Client: How does a nanobody grip a largely helical site on this Chloroflexota peroxidase, where greasy side chains that shun water lie among charges that need water or a partner?

Target: MTKRQRALATVAEKLSSTPTRMVEGDWQPLRDLGFDDQACLEVAHIVGLFNYLTRLADGLGLQLDPETLEAAETGIALKRAES

Starting nanobody: QVQLVESGGGLVQAGGSLRLSCAASGNIYIMHRTGWYRQTPGSQRELVATIMIIGDDTAGNTNYVDSVKGRFTISGDNAKNTVYLQMSSLKPEDTAVYYCNLLNLDLEGLSIYNYWGQGTQVTVSS

Modelled complex:
């Protein structure tokens, strides 16, 4: 793993397992690598979306159907530009 | 692109064991989830077991459906880009085609990719 990948994995793991324990310092390794506030929010968003999808798949005992995967993959695109 | 290849299926007597492998080729990102599913003719694919892997943690977070708990074990080997399903105490009702599914999260590219293997047949005779 690269230094960037390791920083991302550390944030993603904590945000996935213990989100209520996140503090500002947890983001600092990403900020030190040049992530601004928007980039950090995008990381948080995609980690949250991934956890949403896996909770549905695991909790329902079913495969994700194409419509659900399409909505997840276009979730950023579904944030309409007019909004 | 990622290709998934299942192997390790076959014919086994009830009470026996098999180890299935799901080998991935291509870019596997630092956060991904693998699920084993199985399917009988005329039915939907059903979940069997899952493992979520983040970074170098090969222990992962594992989950099983009730019908296989205590008999099946899912595990990963990041060095080989491979996830295993160890099946023991096999029963005739475990007969199915087994598929692996990968949800691959590109944290740098902000994308989620979904891949399926071709399946491997498991047949448990009484």
């Amino acid at each position: 793993m690269t230094k960037r990948q390791r920083a991302l994995a550390t944030v993603a793991e904590k945000l996935s397992s213990t989100p209520t324990r996140m503090v500002e310092g947890d983001w600092q390794p990403l900020r030190d690598l040049g992530f601004d506030d928007q980039a950090c929010l995008e990381v948080a968003h995609i980690v949250g979306l991934f956890n949403y999808l896996t909770r549905l798949a695991d909790g329902l005992g079913l495969q994700l159907d194409p419509e659900t995967l399409e909505a997840a993959e276009t979730g950023i695109a579904l944030k309409r530009a007019e909004s | 692109q990622v290709q998934l290849v299942e192997s390790g299926g076959g014919l086994v007597q009830a009470g026996g064991s098999l180890r299935l492998s799901c080998a991935a080729s291509g870019n596997i990102y630092i956060m991904h989830r693998t699920g084993w599913y199985r399917q009988t003719p005329g039915s939907q694919r059903e979940l069997v077991a899952t493992i979520m892997i983040i970074g170098d943690d090969t222990a992962g977070n594992t989950n099983y459906v009730d019908s296989v708990k205590g008999r099946f074990t899912i595990s990963g080997d990041n060095a080989k880009n491979t996830v295993y399903l160890q099946m023991s105490s096999l029963k005739p009702e475990d007969t199915a085609v087994y598929y692996c599914n990968l949800l691959n999260l590109d944290l740098e590219g902000l994308s989620i990719y979904n891949y399926w293997g071709q399946g491997t047949q498991v047949t448990v005779s009484s």

Consultant: It has to cover the former without stranding the latter. All structures and binding effects here are computed predictions and may be mistaken. Numbering runs sequentially along each chain, without an antibody scheme. Each step modifies the working design, the best so far, and every substitution is in the binder.

Client: What do D56E and E108N do? In CDR2, Asp56 grazes target Met1; in CDR3, Glu108 forms a salt bridge with target Arg4 and touches Leu8.

Consultant: The pair ranks lower. Glu56 rests against Met1, while Asn108 keeps only a hydrogen bond to Arg4. Losing the charge pairing may be the cost.

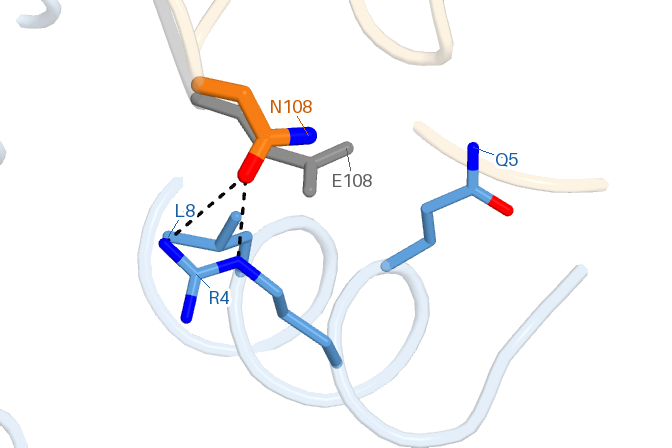
E108N beside target Arg4, Gln5 and Leu8, with the old side chain gray, the new one orange and target residues blue. In every panel, a dashed line is a polar contact in that particular model; the text goes by what most predictions agree on, which may be fewer bonds.

Client: And G55F with L107W? Gly55 in CDR2 skims target Met1 and Ala9, and Leu107 in CDR3 contacts target Leu8.

Consultant: They are expected to hurt. Phe55 meets Met1, and Trp107 spreads over target Leu8, Ala12, Val43, Ile46 and Val47, but binder Glu108 leaves Leu8. The added bulk may crowd the loops.

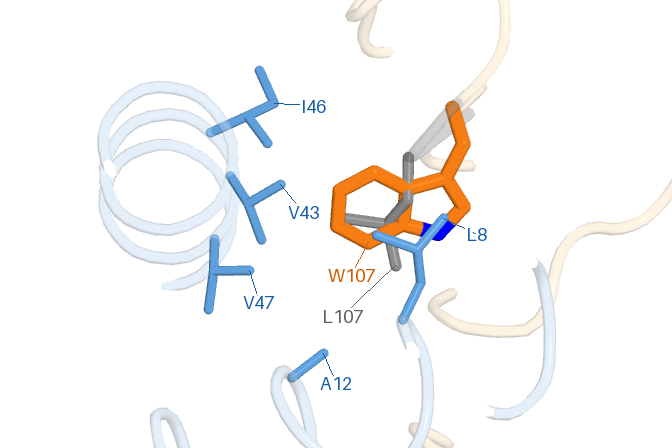
L107W with target Leu8, Ala12, Val43, Ile46 and Val47.

Client: What about L105T, where the CDR3 leucine lies against target Ile46 and Phe50?

Consultant: It ranks about the same, so the starting design stays. Thr105 keeps Phe50 and gives up Ile46. New contacts elsewhere, including binder Met31 with target Val47, may compensate.

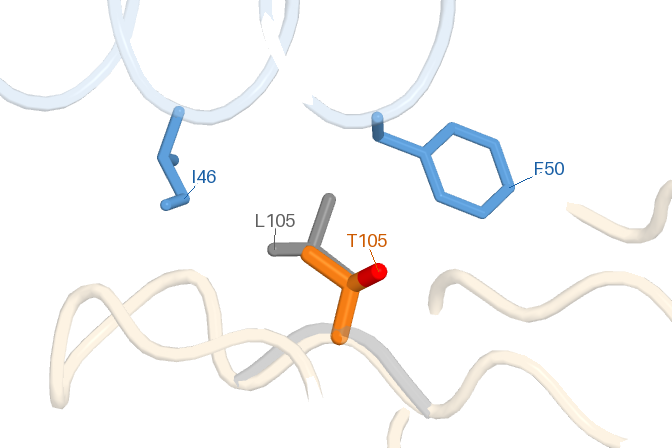
L105T with target Ile46 and Phe50.

Client: Take R33L and L110I. Arg33 in CDR1 pairs with target Asp58 and touches Phe50 and Thr54; Leu110 in CDR3 covers target Glu42 and Ile46.

Consultant: This variant is predicted to bind far worse, with no reliable placement. Leucine cannot replace the salt bridge, a plausible cause, though isoleucine's different branching could also matter.

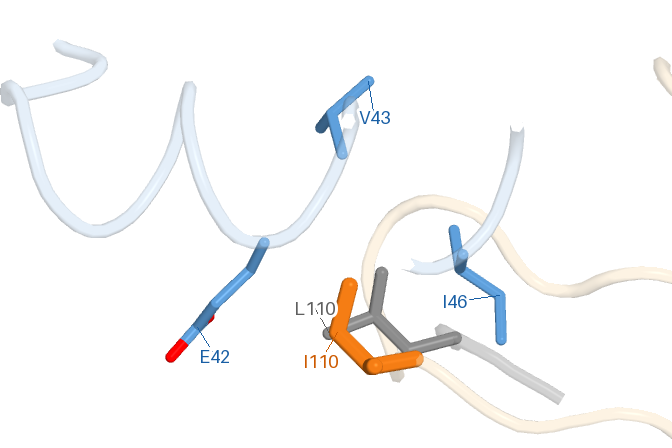
L110I with target Glu42, Val43 and Ile46.

Client: How about L103S with L110E? Leu103 in CDR3 contacts target Phe50, Leu64 and Leu69, and Leu110 again meets Glu42 and Ile46.

Consultant: They rank far lower, and the complex becomes uncertain. Both remove hydrophobic surface, and Glu110 would probably face a like charge in target Glu42.

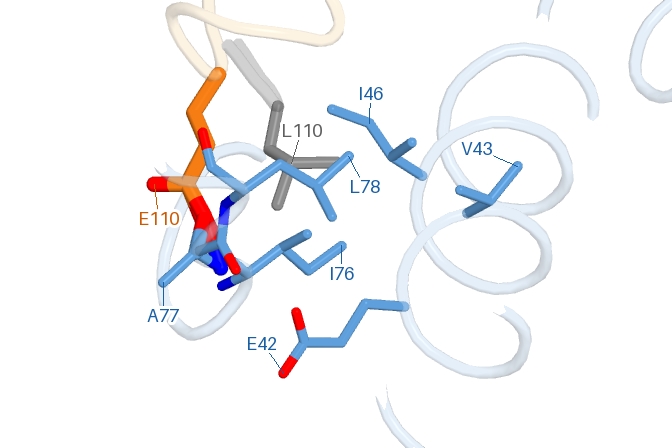
L110E with target residues including Glu42, Val43 and Ile46.

Client: What of D56F and S111R? Asp56 only brushes target Met1, as Ser111 in CDR3 does target Ile46.

Consultant: The pair outperforms the start in silico and becomes the working design. Phe56 lies across target Met1, Arg6, Ala9 and Thr10, while Arg111 still hardly reaches Ile46. The ring's coverage of that helix is a likely reason, but neither substitution is tested alone.

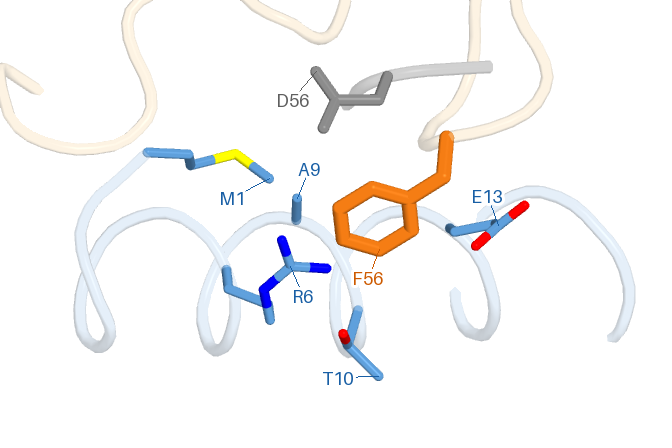
D56F with target Met1, Arg6, Ala9, Thr10 and Glu13.

Client: Then F56T with I112L? Phe56 has those four contacts, and Ile112 in CDR3 sits against target Ile46, Leu49, Phe50 and Leu53.

Consultant: The result is predicted to bind worse. Thr56 retains only Met1, and Leu112 loses Leu53. Reduced packing at either site could explain it.

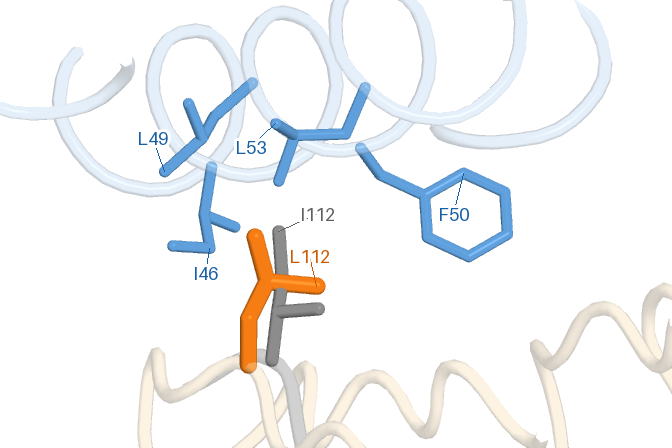
I112L with target Ile46, Leu49, Phe50 and Leu53.

Client: And F56R with L110R? Phe56 covers the same patch, while Leu110 now touches target Glu42, Val43 and Ile46.

Consultant: They underperform in silico. Arg56 merely skims target Glu13. Arg110 gains a salt bridge to Glu42 and keeps Ile46 but loses Val43. The new charge pair apparently cannot repay the lost packing.

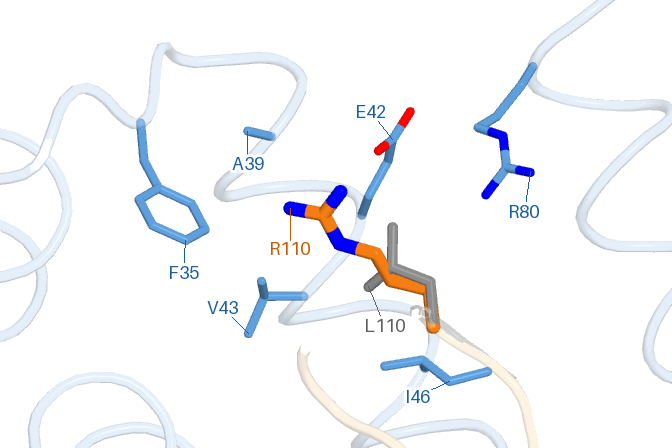
L110R with target residues including Glu42, Val43 and Ile46.

Client: What does I54L do? This CDR2 isoleucine rests on target Glu13.

Consultant: It ranks higher and is carried forward. Leu54 contacts target Ser16, and binder Phe56 gains a backbone hydrogen bond to Glu13. Moving the branch point away from the backbone may let the loop settle better.

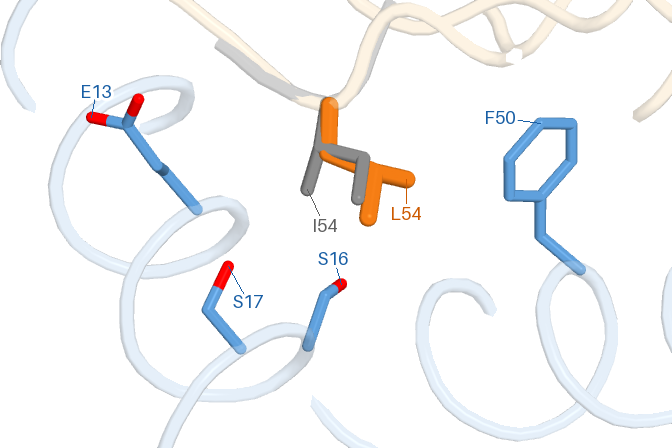
I54L with target Glu13, Ser16, Ser17 and Phe50.

Client: What about L105Y, replacing the leucine against target Ile46 and Phe50?

Consultant: It is expected to hurt greatly, and no dependable binding arrangement emerges. Since the smaller threonine is tolerated, a ring probably lacks room here.

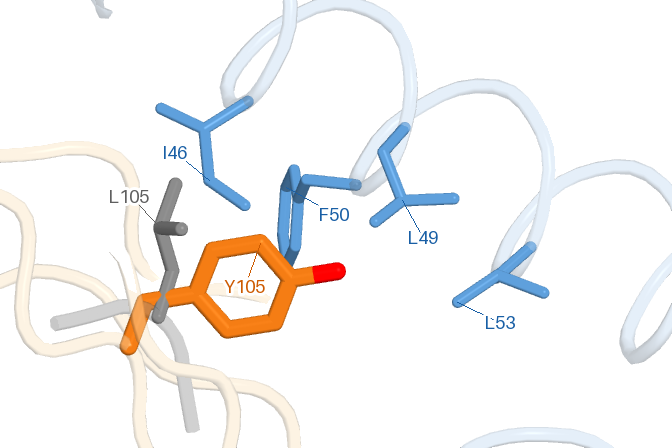
L105Y with target Ile46, Leu49, Phe50 and Leu53.

Client: How do T50R and I53S fare in CDR2? Binder Thr50 touches target Asp58, and Ile53 has no consistent target contact.

Consultant: Together they are predicted to bind better, and both join the working design. Arg50 forms a salt bridge with Asp58, while Ser53 stays out of contact. Binder Asp57 also gains a backbone hydrogen bond to target Glu13. The added charge pairing plausibly helps, though Ser53 could contribute through loop shape.

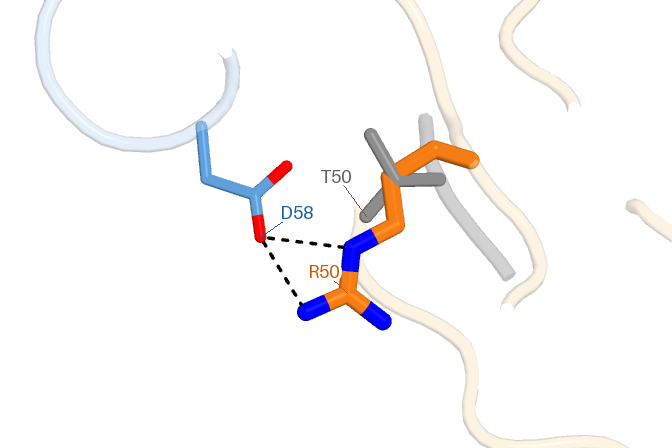
T50R with target Asp58.

Client: Consider L54N and E108P. Binder Leu54 now lies against target Phe50; Glu108 pairs with target Arg4 and hydrogen-bonds to Gln5.

Consultant: They rank far lower. Asn54 shifts to target Glu13, Pro108 touches only target Leu8, and binder Phe56 loses its Met1 contact and backbone hydrogen bond. Both loops seem to give up useful anchors.

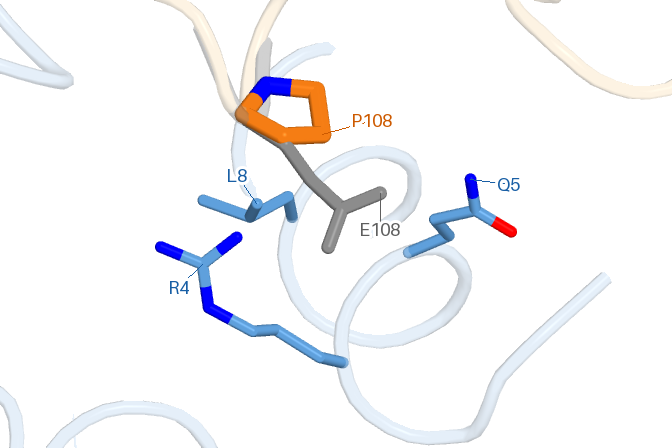
E108P with target Arg4, Gln5 and Leu8.

Client: And F56Y with L105F? Phe56 spans target Met1, Arg6, Ala9, Thr10 and Glu13, while Leu105 meets target Ile46 and Phe50.

Consultant: This pair underperforms badly in silico, leaving the placement unresolved. A ring at 105 is again suspect, given L105Y, so the effect of Tyr56 remains unknown.

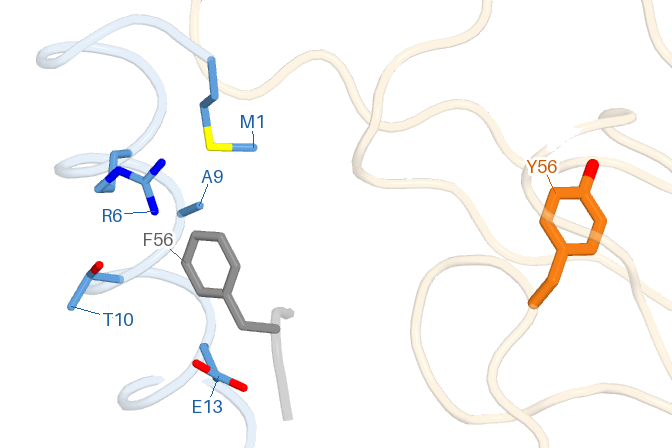
F56Y, laid onto the earlier design's pose, with target Met1, Arg6, Ala9, Thr10 and Glu13.

Client: What happens with L103Y? Leu103 at this point touches just target Leu64.

Consultant: Predicted binding is essentially unchanged, and the working design keeps leucine. Tyr103 contacts target Leu53 and Thr54 instead, apparently an even trade.

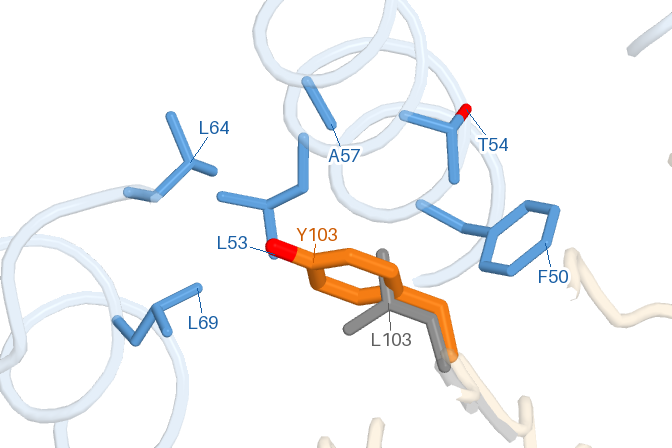
L103Y with target residues including Leu53, Thr54 and Leu64.

Client: Take L107F with I112G. Leu107 contacts target Leu8 and Ala12; Ile112 covers target Ile46, Leu49, Phe50 and Leu53.

Consultant: They are predicted to bind far worse, without a trustworthy model of the complex. Glycine removes a central hydrophobic side chain and loosens the loop, while Phe107 may add crowding.

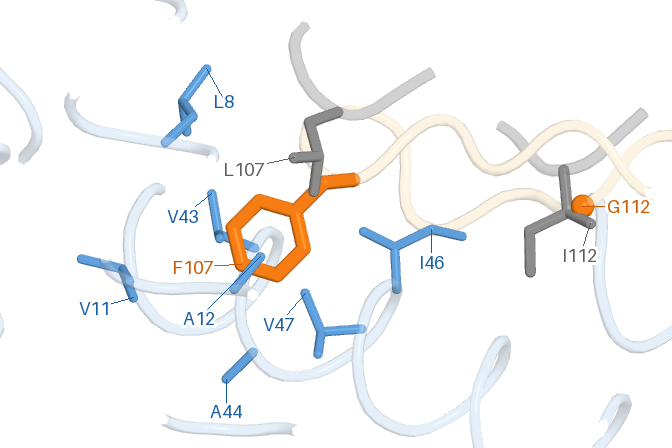
L107F and I112G, laid onto the earlier design's pose, with target residues including Leu8, Ala12, Val43 and Ile46.

Client: What about G55N and N114G? Gly55 grazes target Glu13, and Asn114 in CDR3 touches target Leu69.

Consultant: The variant ranks far lower and finds no convincing position. Those sparse contacts do not explain it. Altered backbone flexibility, from removing one glycine and adding another, might.

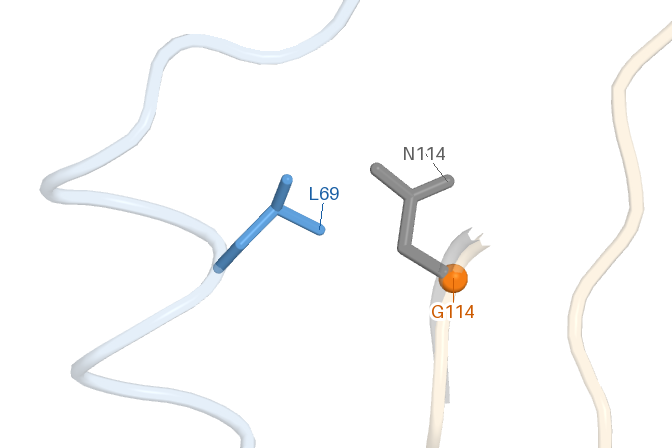
N114G, laid onto the earlier design's pose, with target Leu69.

Client: And T58A with E108S? Binder Thr58 in CDR2 makes no lasting target contact, while Glu108 engages target Arg4 and Gln5.

Consultant: They are expected to hurt. Ala58 stays out of contact, Ser108 just brushes target Gln5 and Leu8, and binder Asp57 loses its hydrogen bond to target Glu13. Every replacement of Glu108 loses the Arg4 salt bridge and ranks lower, which suggests it matters, although each comes with another substitution.

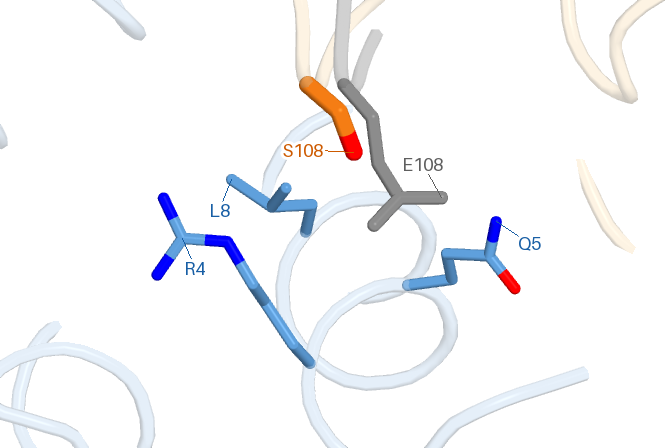
E108S with target Arg4, Gln5 and Leu8.

Client: Which design comes out best overall?

Consultant: The one carrying T50R, I53S, I54L, D56F and S111R. It ranks far higher than the start, with a confidently predicted interface in which binder Arg111 now pairs with target Glu73.

Final nanobody: QVQLVESGGGLVQAGGSLRLSCAASGNIYIMHRTGWYRQTPGSQRELVARIMSLGFDTAGNTNYVDSVKGRFTISGDNAKNTVYLQMSSLKPEDTAVYYCNLLNLDLEGLRIYNYWGQGTQVTVSS

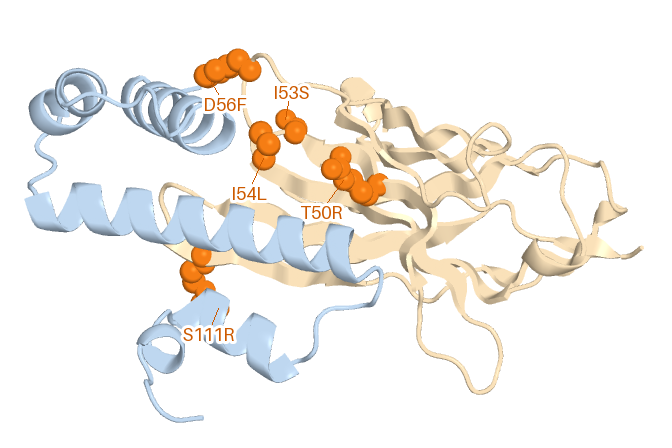
The whole final complex, with the target pale blue, the binder pale orange and side chains that differ from the start as orange spheres.

Client: So what does this target want from a binder?

Consultant: The predictions favor aliphatic side chains at binder 105, 107, 110 and 112, covering the hydrophobic surface around target Leu8, Val43, Ile46 and Phe50. In CDR2 they favor Leu54, and Phe56 across the helix near target Ala9. Around that core they favor matched charges: binder Arg33 and Arg50 at target Asp58, Glu108 at target Arg4, and possibly Arg111 at target Glu73. Binder 103 tolerates tyrosine, and 105 threonine.

The clearest thing to avoid is a ring at binder 105. Paired substitutions also argue against rings at 107, charges at 110, replacing Gly55, and stripping the side chain from 112 or 114.